Biochemist: The target is a Sel1 repeat family protein from the Rhizobium/Agrobacterium group: MRLKQIGLGLALALSITFHAQAEDGQVAYDKGDYGSALASWQPLADKGDAASQDNIGSLYALGKGVPQDYAQAIGWFAKAADQGLPKAQFHLGYAYLRGDGVTRDRNMAIAWFRKAAAQGYAPAQSILDQMN

The starting nanobody, numbered sequentially along its chain, is: EVQLVESGGGLVQPGGSLRLSCAASGFDLHVFEMSWVRQAPGKGLEWVATISLDIDAKDYVDSVKGRFTISRDNAKKSLYLQMNSLRAEDTAVYYCARDNVVRREIDYRGQGTLVTVSS

Structural biologist: All structures and effects here are computed, not measured, with each outcome drawn from comparing predicted interfaces.

Biochemist: What does the binder replacement E33Y do?

Structural biologist: Predicted affinity decreases sharply. In CDR1, E33 hydrogen-bonds to target Y94, whereas the tyrosine variant cannot be placed reliably. The ring may be too bulky for this polar contact. The starting design remains the baseline.

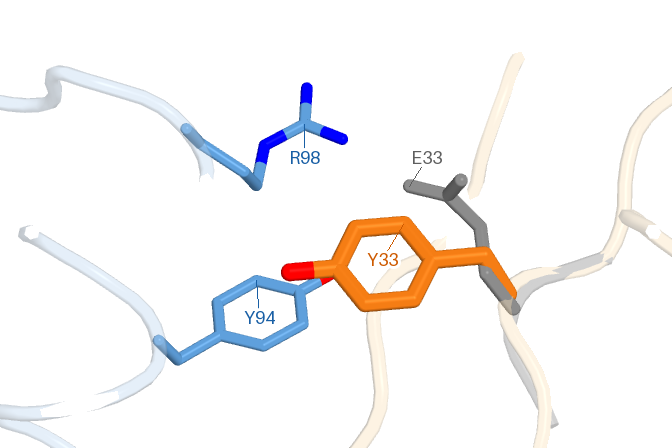
E33Y is overlaid on the baseline pose near target Y94 and R98, with the old side chain gray, the new one orange and target residues blue. Here and below, any dashes link polar atoms that lie close in one sampled model; the description keeps to bonds found in a majority of the models.

Biochemist: And F32I, next door?

Structural biologist: It scores far below the baseline. Binder F32 rests against target Q130, and with isoleucine the binding mode becomes uncertain. A branched side chain may be a poor substitute for that flat aromatic face.

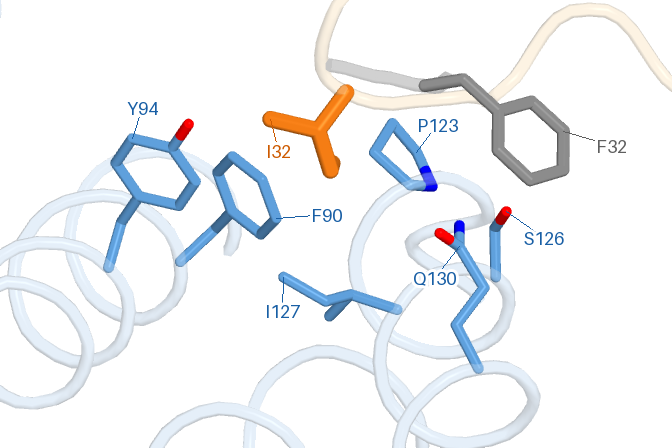
F32I is shown with target S126, I127 and Q130.

Biochemist: How does E33T fare together with I55L?

Structural biologist: The pair ranks lower. It alters the binder's hydrogen-bond partner for target Y94 and a CDR2 residue touching target L62 and H91. No dependable pose emerges, and this step cannot separate the two effects.

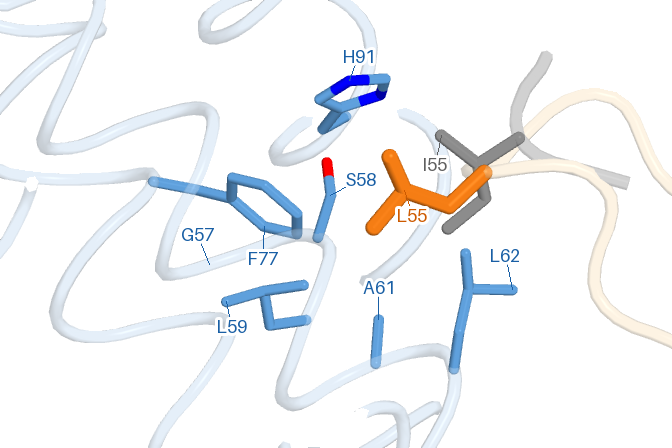
I55L is superimposed on the baseline pose beside target L62 and H91.

Biochemist: What about L53I with K58T, both in CDR2?

Structural biologist: Predicted affinity increases, and this becomes the baseline. Binder L53 lies against target F90, Y94 and I127; isoleucine keeps F90 and I127 but trades Y94 for P123. Branching nearer the backbone may suit this hydrophobic patch. Binder position 58 has no consistent target contact before or after, though either replacement could contribute.

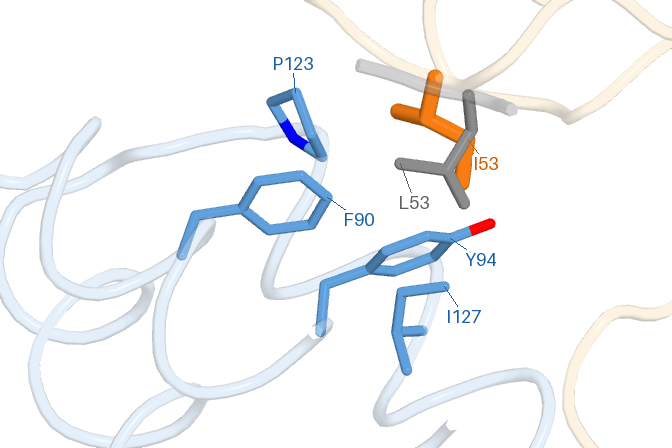
L53I appears among target F90, Y94, P123 and I127.

Biochemist: What happens with F32P and I53R?

Structural biologist: The predicted effect is strongly negative, and the complex is no longer well defined. Proline removes the ring that meets target Q130 and restricts the CDR1 backbone, while arginine brings charge to a position facing nonpolar target F90, P123 and I127. Either could be costly.

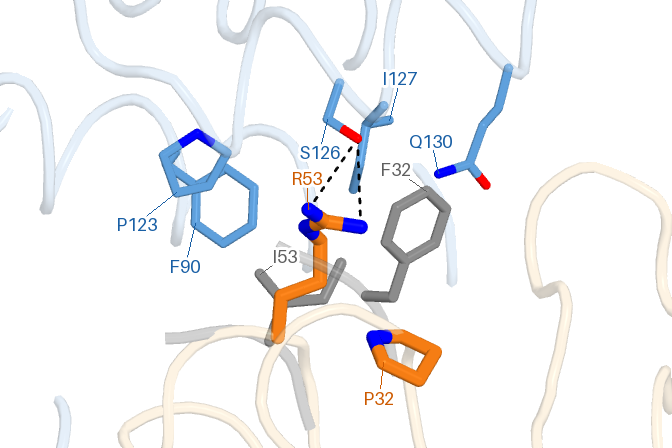
I53R and F32P are drawn with target F90, P123, I127 and Q130.

Biochemist: And V31D combined with I55L?

Structural biologist: That scores below the baseline. In CDR1, V31 nestles against target A122, P123 and S126, with a backbone hydrogen bond to S126, while binder I55 touches target L62 and H91. Burying a carboxylate in place of valine may be unfavorable, but there is no trustworthy new pose to inspect.

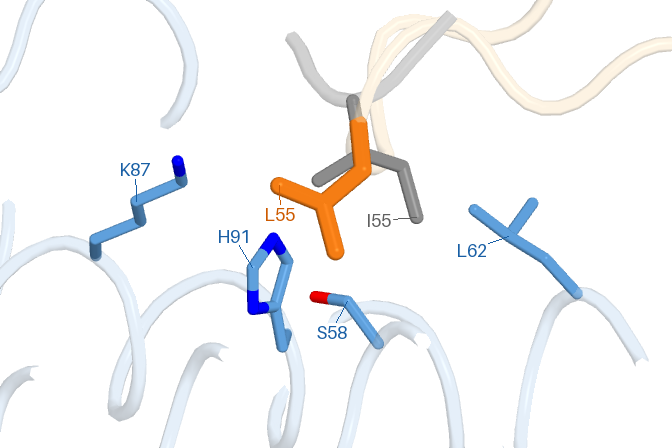
I55L is laid onto the baseline pose near target S58, L62, K87 and H91.

Biochemist: What comes of D54F with D99I?

Structural biologist: The step is predicted to be neutral, so the baseline stays. Binder D54 touches target F90 and hydrogen-bonds to H91 and Y121; phenylalanine instead lies against target S58, A61, L62, F77 and H91. In CDR3, position 99 loses a glancing contact with target Q130. The binder also shifts, its V31 backbone bond moving from target S126 to Y94. Gains and losses may cancel.

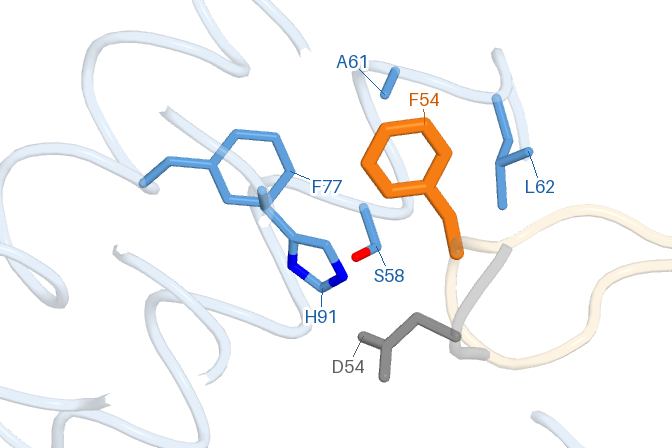
D54F is shown with target S58, A61, L62, F77 and H91, the old binder laid onto the new pose.

Biochemist: What does R104F in the binder's CDR3 do?

Structural biologist: Predicted affinity decreases. Binder R104 sits near the target's own R104, so removing a positive charge might seem helpful, yet the variant has no reliable placement. The contacts don't explain this result.

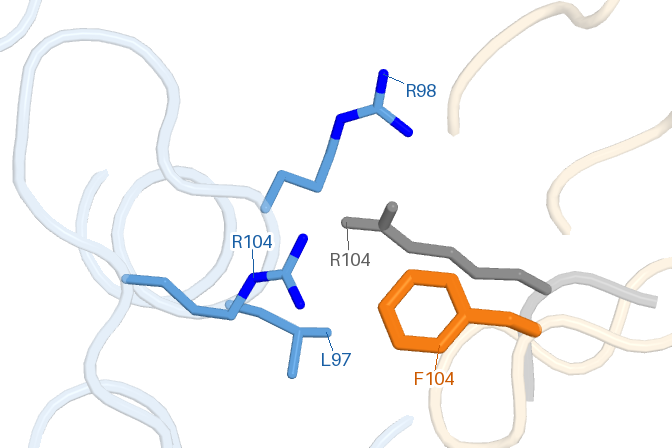
Binder R104F appears beside target L97, R98 and R104.

Biochemist: How about F32T with I53F?

Structural biologist: It ranks far lower, with no clear binding mode. Threonine offers target Q130 less surface than binder F32 does, and a ring at binder position 53 may crowd target F90, P123 and I127. Their separate costs are unknown.

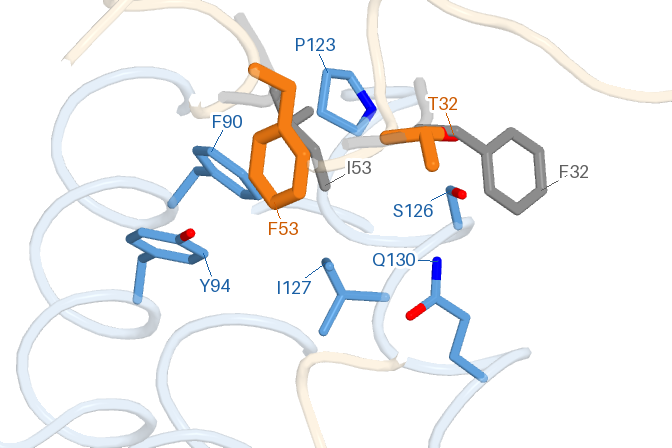
I53F and F32T are pictured with target F90, P123, I127 and Q130.

Biochemist: And I55L by itself?

Structural biologist: It is predicted to be beneficial and joins the baseline. Leucine keeps the contacts with target L62 and H91 and also reaches S58, suggesting a better fit. Nearby, binder S52 gains a hydrogen bond to target Y94, and binder D54 settles against Y94 while losing its bond to target Y121. Since I55L with V31D ranks lower on the same background, that loss points to V31D.

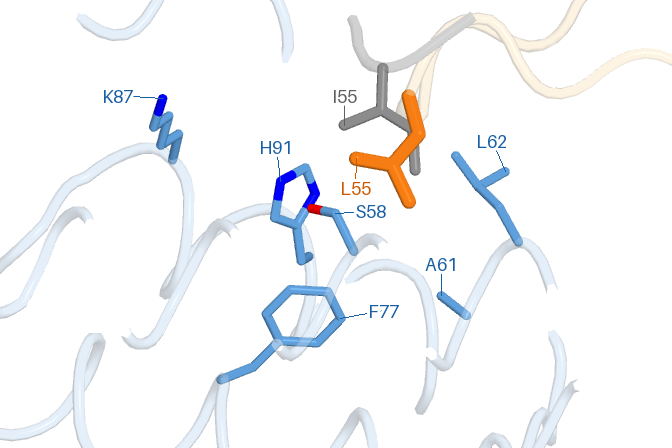
I55L is displayed with target S58, L62 and H91.

Biochemist: What follows from V31L and E33N?

Structural biologist: The pair scores above the baseline, and both are carried forward. Binder E33 by now only grazes target Y94, whereas asparagine hydrogen-bonds to it. Binder L31 keeps target A122, P123 and the backbone bond to S126, though it stops packing against that serine. Binder V101 also gains contact with Y94. A shorter, neutral amide may meet the tyrosine hydroxyl more comfortably, but neither replacement is tested alone.

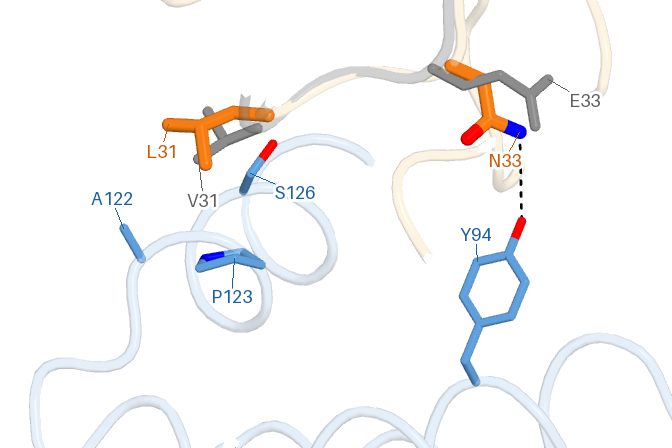
V31L and E33N are shown with target Y94, A122, P123 and S126.

Biochemist: What about R104Y on the binder?

Structural biologist: It is predicted to be strongly deleterious. The arginine lies near target R98 and R104, both positive, yet tyrosine leaves the pose unresolved, as phenylalanine does. Perhaps this part of CDR3 tolerates aromatic rings poorly; the contacts offer no explanation.

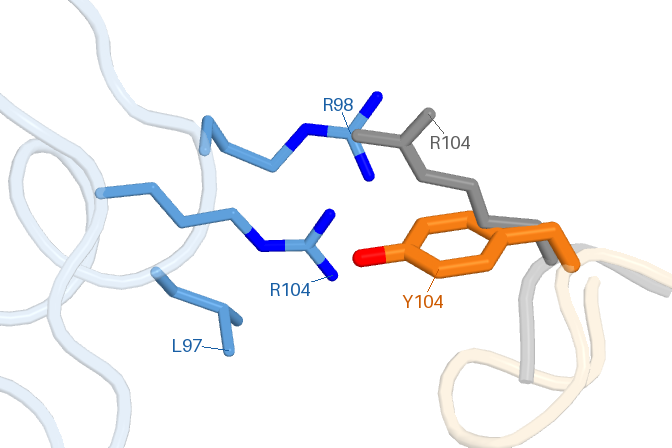
Binder R104Y is overlaid on the baseline pose near target L97, R98 and R104.

Biochemist: How do L55F and A57S compare with the baseline?

Structural biologist: Together they rank lower. Binder F55 retains target S58, L62 and H91 and adds A61 and F77, while binder position 57 only brushes target L62 either way. The ring may fit awkwardly, or serine may disturb the loop. Touching more of the target does not guarantee higher predicted affinity.

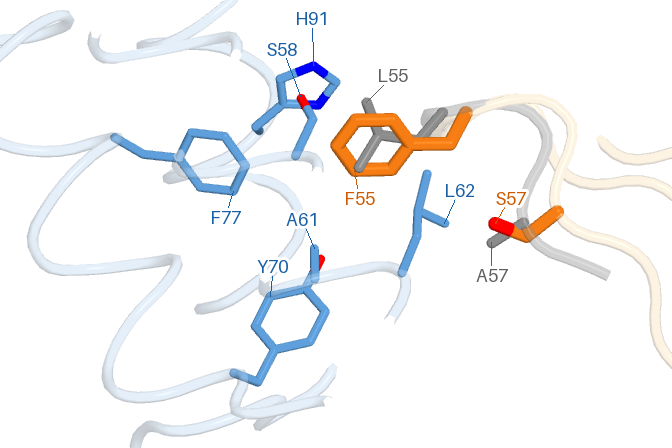
L55F and A57S appear with target S58, A61, L62, F77 and H91.

Biochemist: And F32N with D99G?

Structural biologist: The predicted effect is negative. Binder N32 hardly reaches target Q130, where phenylalanine makes firm contact, and binder position 99 stays marginal to that glutamine. Lost aromatic packing would fit the other replacements at position 32, although glycine could also loosen CDR3.

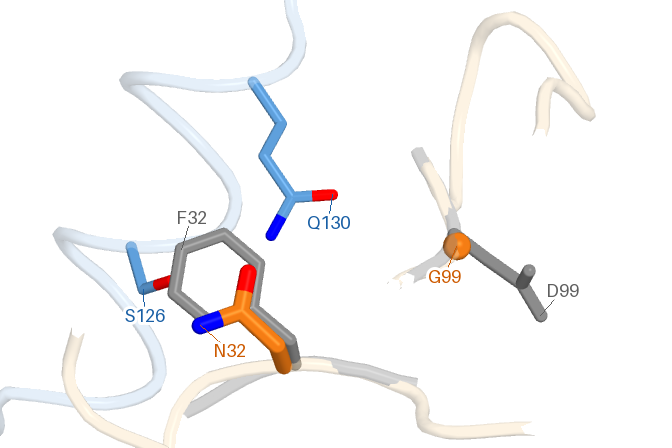
F32N and D99G are drawn near target S126 and Q130.

Biochemist: What is the effect of D54H with V102Q?

Structural biologist: Predicted affinity decreases steeply. Binder H54 leaves target F90 and Y94 to lie against S58, A61, L62, F77 and H91, hydrogen-bonding to S58 instead of H91. In CDR3, glutamine loses valine's contacts with target Q130 and M131. The pose shifts and, despite some new contacts, the bonds from binder L31 to target S126 and binder N33 to target Y94 disappear. The new packing apparently cannot offset losses across all three loops.

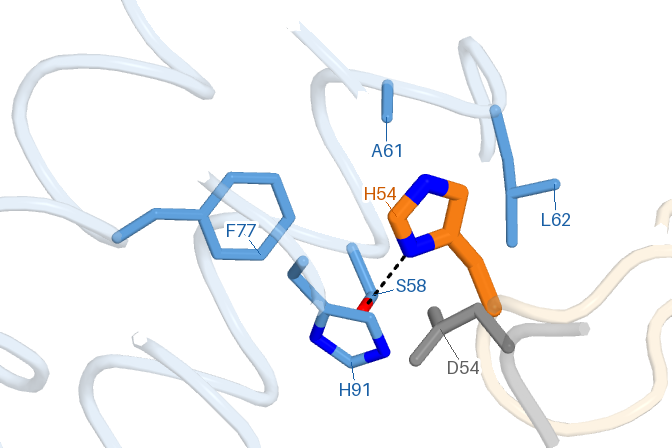
D54H is shown with target S58, A61, L62, F77 and H91, the old binder superimposed on the new pose.

Biochemist: And N33D with V102Y?

Structural biologist: That scores far below the baseline and yields no credible pose. Aspartate puts a charge on the binder's hydrogen-bond partner for target Y94, and tyrosine may be too large where valine meets target Q130 and M131. Either or both could be responsible.

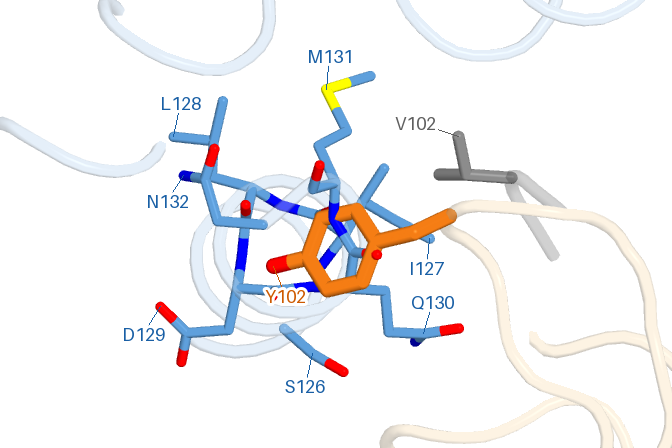
V102Y is laid onto the baseline pose near target Q130 and M131.

Biochemist: Which design ranks highest overall?

Structural biologist: The one carrying V31L, E33N, L53I, I55L and K58T, which scores far above the start and has a confidently predicted interface: EVQLVESGGGLVQPGGSLRLSCAASGFDLHLFNMSWVRQAPGKGLEWVATISIDLDATDYVDSVKGRFTISRDNAKKSLYLQMNSLRAEDTAVYYCARDNVVRREIDYRGQGTLVTVSS

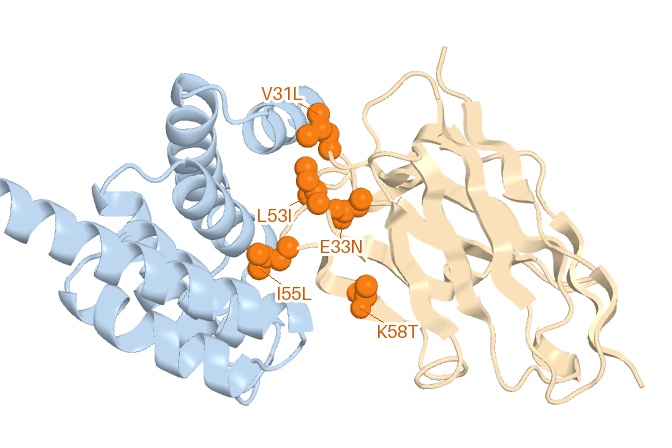
The whole complex shows the target in pale blue and the binder in pale orange, with side chains that differ from the start as orange spheres.

Biochemist: So what does this target want from a binder?

Structural biologist: The predictions favor aliphatic side chains against its helices: binder L31 on target A122 and P123, I53 on target F90, Y94, P123 and I127, and L55 on target S58, L62 and H91. In CDR3, V101 covers target Y94 and I127, and V102 meets target Q130 and M131. They also favor keeping binder F32, an aromatic ring against Q130.

Around this packing, they favor compact hydrogen-bonding side chains, with binder N33 and S52 engaging target Y94 and binder D54 engaging target H91. Hydrogen bonds involving backbone atoms tie binder L31 to target S126, and binder N100 and V101 to target Q130.

On the binder, they disfavor aspartate at 31, tyrosine at 33, losing the ring at 32, and phenylalanine or tyrosine at 104, despite the nearby like charges. Larger side chains at 53, 55 and 102 also look unpromising, though that evidence comes only from paired replacements.